# Mutating a minibinder against an Arabidopsis germin-like protein

The starting design is an 82-residue minibinder whose three helices lie against the strands and loops of the cupin type-1 domain of germin-like protein subfamily 1 member 4, from Arabidopsis thaliana. All structures and outcomes here are computed predictions, and none has been confirmed by experiment.

Target sequence: SGLNVPGNTIIGPGARNTVVDVERLPGLNTLGVDIARYDFAPGGLDPPHTHPRGSQIFLVMKGKLFVGFVSSNEYNYTLFTKVLYPGDVFVFPKGLIHFHANIGETNAVVISAGGSQDPGRIIIGDAVFGSKPLIDPKVLAKAFALDYNKVK

Starting binder: SKKEELKKAVEAWLKEAAAELKAKLGAILKLLLAMKEEMGEDLGDEDFLSPEEAYKILSEALENGIVKDEVKEYNEQLDALN

Backbone model:
């Protein structure tokens, strides 16, 4: 994938990230961290996802962002959220499912820093409903209590 | 109680995440300053946080306080649930 490759990536509807190209920065390409700029159009969404190998901190540079993460199952998938304004920070613990949404009327810009050059990224919806080959519709219908005919 | 166990877990997750990031704070701050060139036209925007302010905020958060602030917020959210 392109998650740890320097460059600009669409990460969701109205949401893009631009990872710093550390190969252009002598002495910085072995630091074991990543840093990226996120850009969210009004209503832009980085959908529920996880980073298996690195924790992340956000700093809002501009705009109004709604963020949150969800606990693991032994704590009943409890949701923790916050609305962030410029100058606010938020930490996303490694491995937990989280999301970010621009709920303002202007573009939002975030600087993200992570503790791994290769944190990984699993977009939950894409993984479950968009794998190749597809997960058998009967499995998904049962797992999500959906009408079998709507899944197939 | 399940609520108290979750409060402890959240605090532990945040402490671990913050420690991970703090251990690499120098590298993060160097990359943040290098990123200044990528901010280009936004640097003239009154509504855009300056790179110097961003540097200070990240440094202070990871050295001193982000865990305490987030734990307090999440405990309040948990206490608001029935």
């Amino acid at each position: 994938s392109g998650l740890n490759v320097p460059g600009n990536t669409i990460i969701g509807p109205g949401a893009r990230n631009t990872v710093v190209d550390v190969e252009r920065l002598p002495g910085l390409n072995t630091l074991g961290v990543d840093i990226a700029r996120y850009d969210f159009a009004p209503g832009g969404l980085d959908p529920p996802h996880t980073h298996p190998r690195g924790s992340q901190i956000f700093l809002v540079m501009k705009g109004k962002l709604f963020v949150g993460f969800v606990s693991s199952n032994e704590y009943n998938y409890t949701l923790f959220t916050k609305v962030l304004y410029p100058g606010d920070v938020f930490v996303f613990p490694k491995g937990l499912i989280h999301f970010h949404a621009n709920i303002g009327e202007t573009n939002a810009v975030v600087i993200s820093a992570g503790g791994s050059q290769d944190p990984g990224r699993i977009i939950i919806g894409d993984a479950v409903f968009g794998s190749k080959p597809l997960i058998d519709p009967k499995v998904l219908a049962k797992a999500f209590a959906l009408d079998y005919n709507k899944v197939k | 109680s399940k609520k108290e166990e979750l409060k402890k877990a959240v605090e532990a997750w945040l402490k671990e995440a913050a420690a991970e990031l703090k251990a690499k704070l120098g590298a993060i701050l160097k990359l943040l300053l290098a990123m200044k060139e990528e901010m280009g036209e936004d640097l003239g925007d009154e509504d855009f946080l300056s790179p110097e302010e961003a540097y200070k905020i990240l440094s202070e958060a990871l050295e001193n306080g982000i865990v305490k602030d987030e734990v307090k917020e999440y405990n309040e959210q948990l206490d608001a649930l029935n």

The binder's long first helix runs from target Y75 and F80 to a hydrophobic patch around target V20 and I35. A loop then crosses target M61, the second helix covers target I57 and L59, and the third returns past target V91 to target F80.

Each round mutates the parent sequence, meaning the best design so far. Residues belong to the binder unless labelled as the target's.

## Round 1: D42→E and E70→Q

Loop residue D42 forms a salt bridge with target R37. In the third helix, E70 lies against target F90 and V91 and hydrogen-bonds to the latter's backbone.

The pair ranks higher and becomes the parent sequence. Q70 keeps the same contacts, while E42 turns to target L3. A neutral amide may be easier to bury beside hydrophobic residues than a carboxylate, though this round cannot separate the mutations.

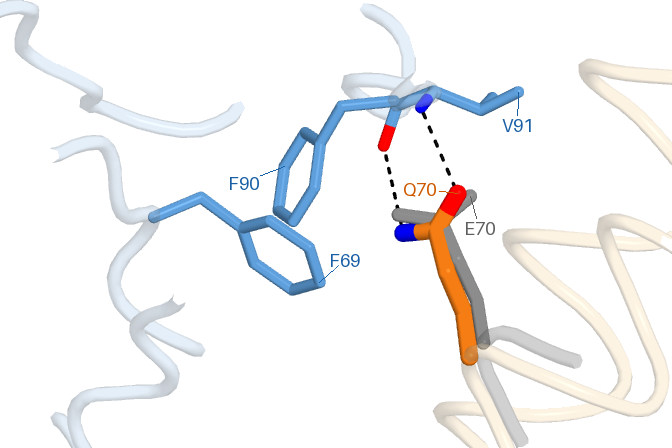
E70→Q is shown with the old side chain in gray, the new one in orange, and target F69, F90 and V91 in blue. Throughout, dashed lines are the polar contacts of just the one model drawn; the discussion ignores those that don't recur across predictions.

## Round 2: L6→A, E42→D, F48→M and Q70→E

L6, in the first helix, touches target Y75, T78 and F80, and loop residue F48 rests on target M61. The other two mutations undo round 1.

This variant is expected to be a weaker binder. A6 reaches only target Y75, although M48 meets target M61, K62 and V109. Thinner packing at position 6 or the restored charge at 70 could contribute.

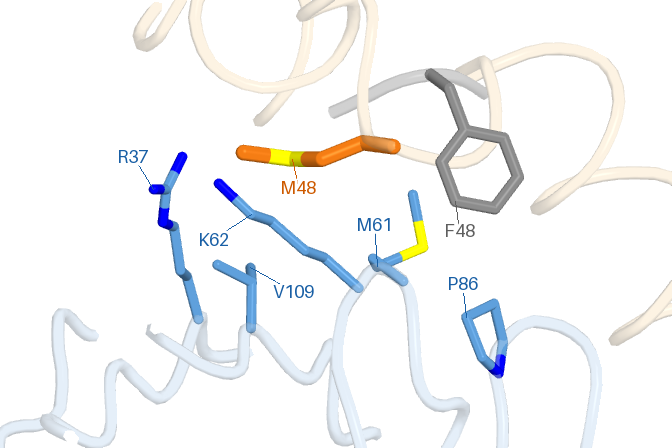
F48→M is shown beside target M61, K62 and V109.

## Round 3: Q77→W

Q77, in the third helix, hydrogen-bonds to the backbone of target T81. Tryptophan here is predicted to be damaging. It leans on target F80 and T81 but loses the bond, suggesting that extra bulk does not replace a well-placed polar group.

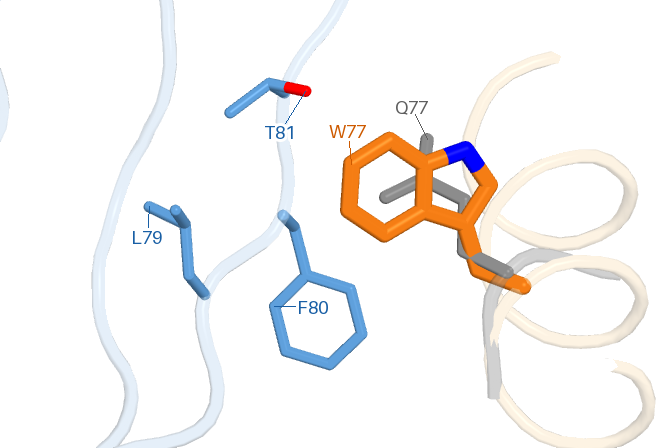
Q77→W appears with target L79, F80 and T81.

## Round 4: F48→W

The loop phenylalanine on target M61 gives way to a larger ring system. The ranking hardly moves, so the parent sequence stays. W48 also reaches target K62 and V109, but the wider coverage brings no evident benefit.

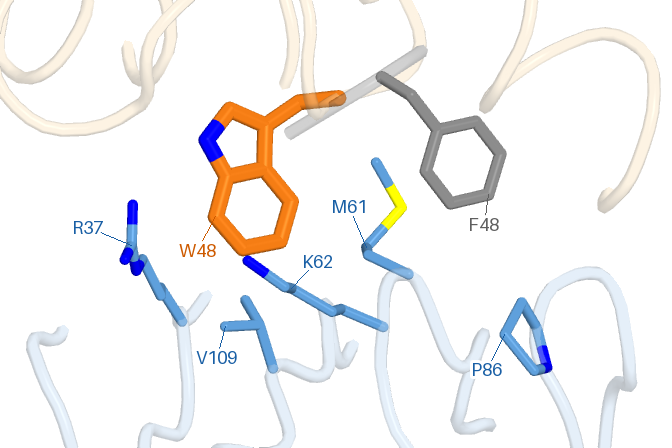
F48→W is drawn near target M61, K62 and V109.

## Round 5: E42→D

E42 touches target L3 and hydrogen-bonds to its backbone. Shortening it is predicted to be tolerated, without gain. D42 has no lasting target partner, so that contact seems dispensable. This points to E70→Q as the useful mutation in round 1.

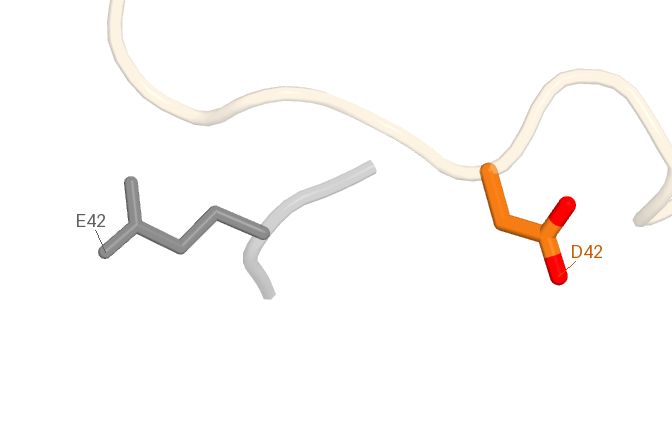
E42→D is shown with the old binder laid onto the new pose and no target residue near enough to draw.

## Round 6: M35→L and Q70→V

M35, in the first helix, sits among target V20, I35, A36 and I111, while Q70 bonds to the backbone of target V91.

The variant ranks far lower. L35 retains most of methionine's contacts, whereas V70 loses both the packing and the hydrogen bond. Position 70 is the likelier cause, since valine is short and has no polar side-chain group.

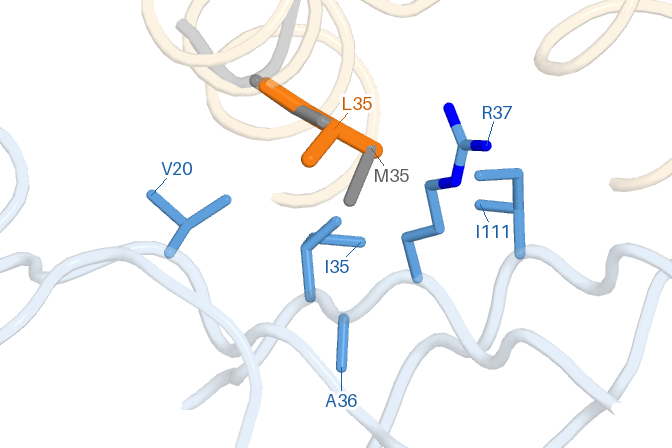
M35→L is shown among target V20, I35, A36, R37 and I111.

## Round 7: M35→W

The same methionine, on the patch around target V20 and I35, now becomes tryptophan. The result ranks level with the parent sequence and is not kept. W35 holds the old contacts and adds target R37, so the site appears to have room for bulk without rewarding it.

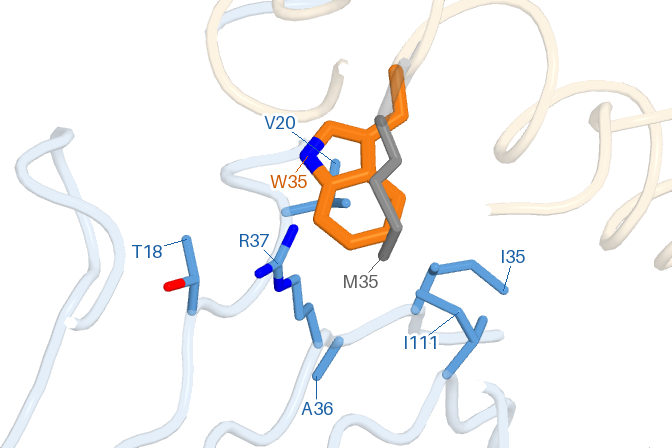
M35→W appears with target V20, I35, A36, R37 and I111.

## Round 8: Y74→F

Y74, in the third helix, meets an aromatic cluster of target F69, F80 and F90. Removing its hydroxyl is predicted to be slightly advantageous, and F74 enters the parent sequence. It touches the same rings, and this nonpolar patch may simply prefer a side chain with no hydroxyl to desolvate.

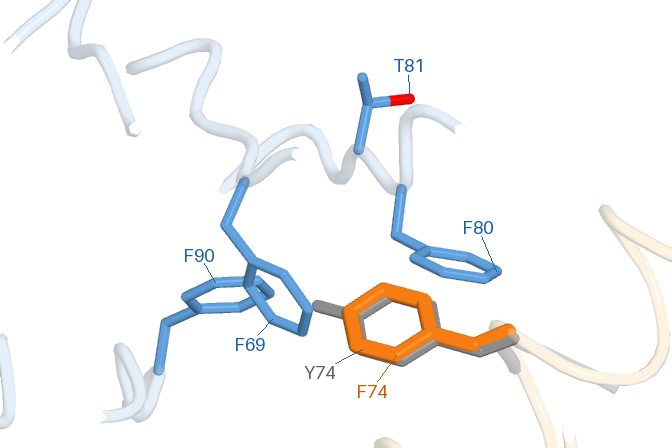
Y74→F is drawn against target F69, F80 and F90.

## Round 9: L6→A, L32→F, F48→E and I66→G

L6 contacts target Y75, T78 and F80, and L32 touches target I35. F48 covers target M61, K62 and V109, while I66, in the third helix, rests on target V89 and V91.

Together the mutations are predicted to be damaging. F32 adds target I111, but A6 keeps only target Y75, E48 loses target V109, and G66 leaves the interface. Lost hydrophobic packing is a plausible cause, and glycine may also loosen the helix.

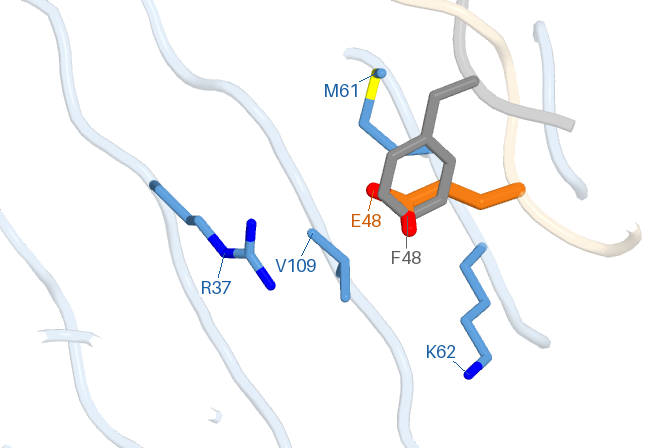
F48→E is shown near target M61, K62 and V109, with the old binder laid onto the new pose.

## Round 10: E5→K and M39→F

At opposite ends of the first helix, E5 grazes target Y75 and M39 touches target T18. The pair leaves the ranking about unchanged. K5 remains peripheral, which may explain why its charge matters little. F39 extends to target V5 and V20 with no net gain.

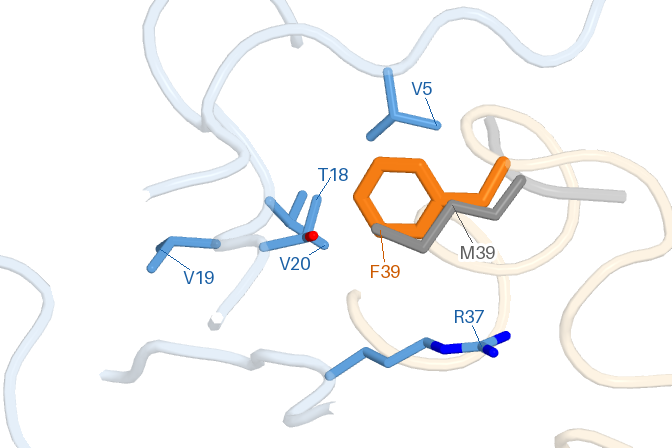
M39→F appears beside target V5, T18 and V20.

## Round 11: K2→E and M39→F

K2 hydrogen-bonds to the backbone of target E74, and M39 again starts on target T18. This variant is expected to bind about as well as the parent sequence, which stays. E2 only brushes target N76, while F39 touches target T18 and V20. The bond near the helix tip seems to contribute little.

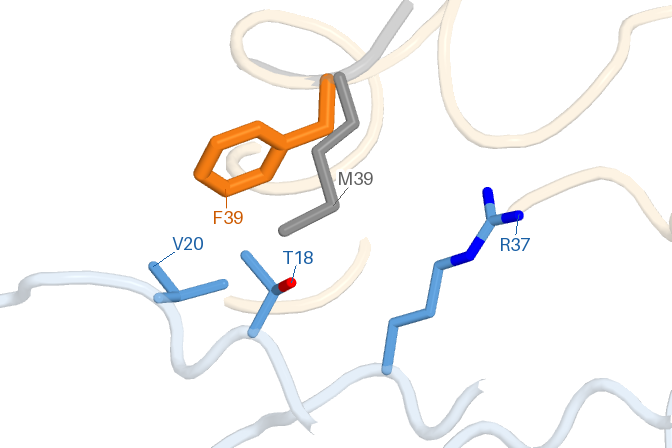
M39→F is drawn with target T18, V20 and R37.

## Round 12: L6→A, L31→A, M35→K and E38→I

Along the first helix, L6 meets target Y75, T78 and F80, and L31 spans a patch including target V22, L28 and I35. M35 touches target V20, I35 and I111, and E38 bonds to the backbone of target G2 and L3.

The set is predicted to be tolerated but is not carried forward. Both alanines lose contacts, while K35 bonds to the backbone of target I35 and I38 meets target T18 and R37. Gains may offset losses, and L6→A evidently does not always lower the ranking.

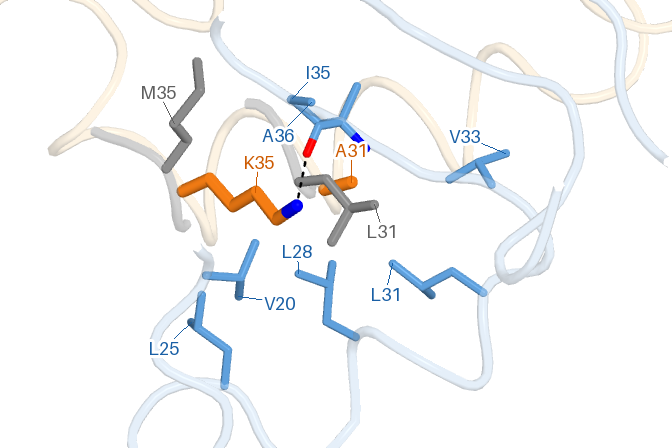
M35→K and L31→A are shown near target V20, L28, V33 and I35.

## Round 13: K2→E, K36→F, F74→A and L78→I

In the first helix, K2 bonds to the backbone of target E74 and K36 has no consistent partner. In the third, F74 meets target F69, F80 and F90, and L78 skims target T78 and F80.

The combination ranks slightly higher and becomes the parent sequence. E2 is free of the target, F36 lightly touches target M61 and I111, and both A74 and I78 contact target F80. New nonpolar contact may make up for the missing ring, but no single mutation can take the credit.

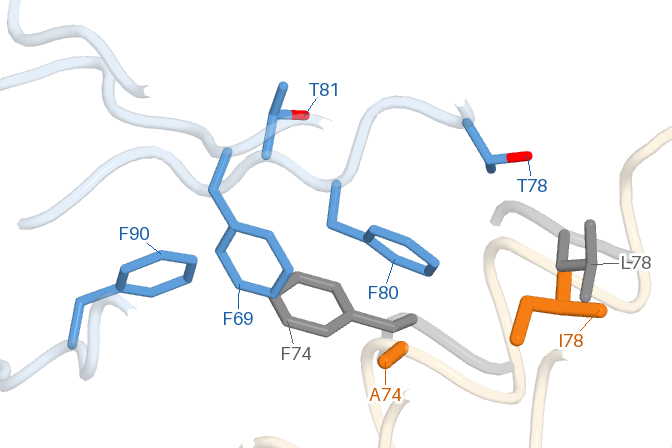
F74→A and L78→I appear with target F69, T78, F80 and F90.

## Round 14: W13→F, L31→A, E42→D and L49→M

In the first helix, W13 lies among target S71, Y75, P93 and L96, and L31 touches target L28 and I35. In the loop, E42 now pairs with target R37, and L49 makes a backbone-to-backbone hydrogen bond with target M61.

The variant ranks about the same. D42 keeps the salt bridge and F13 most of the old packing, while A31 loses target L28. M49 stays on target L59 and M61 without the bond, so the remaining hydrophobic contact may suffice.

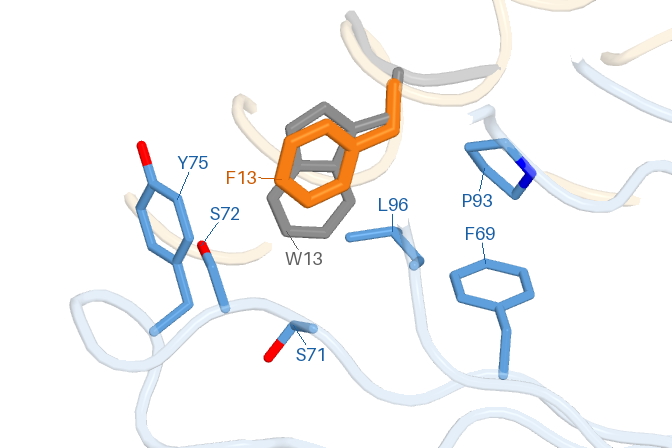
W13→F is drawn among target S71, Y75, P93 and L96.

## Round 15: V10→I

V10, in the first helix, touches target F80. Isoleucine is expected to give neither a stronger nor a weaker binder. Its extra carbon reaches target F69, apparently too small an addition to matter.

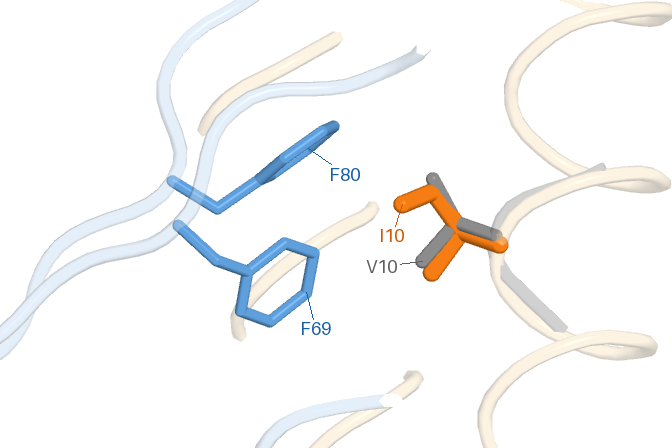
V10→I is shown beside target F69 and F80.

## Round 16: V10→L, L31→R, M35→L and L49→F

V10 touches target F80, L31 and M35 share the patch around target I35, and L49 lies along target L59, M61 and G87.

These mutations are predicted to be tolerated, and the parent sequence stays. L10 adds target F69, R31 bonds to the backbone of target L28, and F49 shifts toward target P86 and loses its backbone bond. L35 keeps target V20, A36 and R37. Its acceptance here supports Q70→V as the main problem in round 6.

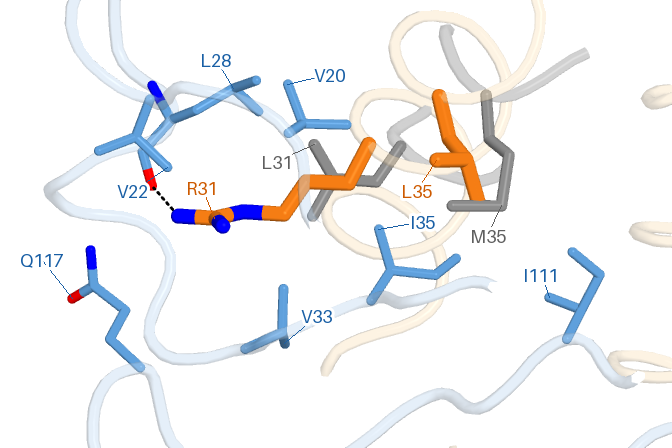
L31→R and M35→L appear with target V20, L28, V33 and I35.

## Round 17: A23→E, F36→V, I57→A and A74→M

A23 sits outside the interface and F36 at its fringe. I57, in the second helix, touches target G87, and A74 touches target F80.

The ranking shows no clear change. E23 stays clear of the target, V36 and A57 make only glancing contact, and M74 regains target F69 and F90. Refilling that aromatic patch seems unnecessary, unless the other mutations mask a benefit.

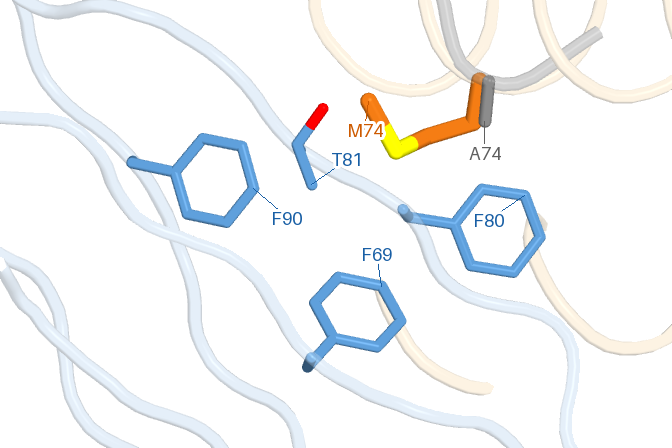
A74→M is drawn against target F69, F80 and F90.

## Round 18: A27→F and E38→S

In the first helix, A27 contacts target L31 and V33, while E38 just reaches target V20. The pair ranks alongside the parent sequence and is not adopted. F27 touches only target L31 and S38 has no regular partner, so the larger ring apparently finds nothing extra to fill.

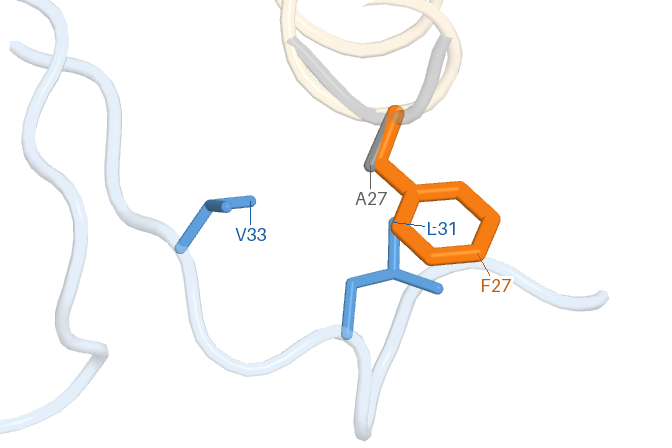
A27→F is shown next to target L31 and V33.

## The resulting design

The best design comes from round 13 and ranks far higher than the start. It carries K2→E, K36→F, D42→E, E70→Q, Y74→A and L78→I, and its interface is predicted with confidence.

Final binder: SEKEELKKAVEAWLKEAAAELKAKLGAILKLLLAMFEEMGEELGDEDFLSPEEAYKILSEALENGIVKDQVKEANEQIDALN

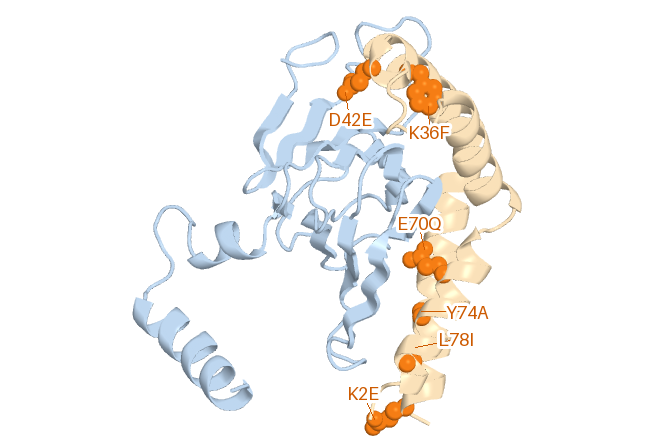
The whole final complex shows the target in pale blue, the binder in pale orange, and side chains that differ from the start as orange spheres.

## What this target wants from a binder

The predictions favor a broad hydrophobic face with neutral polar groups placed against the target's backbone. The clearest preferences are glutamine at 70, bonding to target V91, and glutamine at 77, bonding to target T81.

The modelled packing comes from an aromatic at 13 near target P93, aliphatic residues at 21, 58 and 62 around target I57, phenylalanine or tryptophan at 48 over target M61, and isoleucine at 66 on target V89. Of these, 21, 58 and 62 are never varied. Position 74 appears to prefer a nonpolar side chain, which need not be large, while 10, 31, 35 and 39 accept alternatives.

The predictions argue against valine or glutamate at 70, tryptophan at 77, and stripping hydrophobic side chains from 6, 48 and 66 together. Extra bulk alone at 10, 35 or 48 adds contacts without improving predicted binding.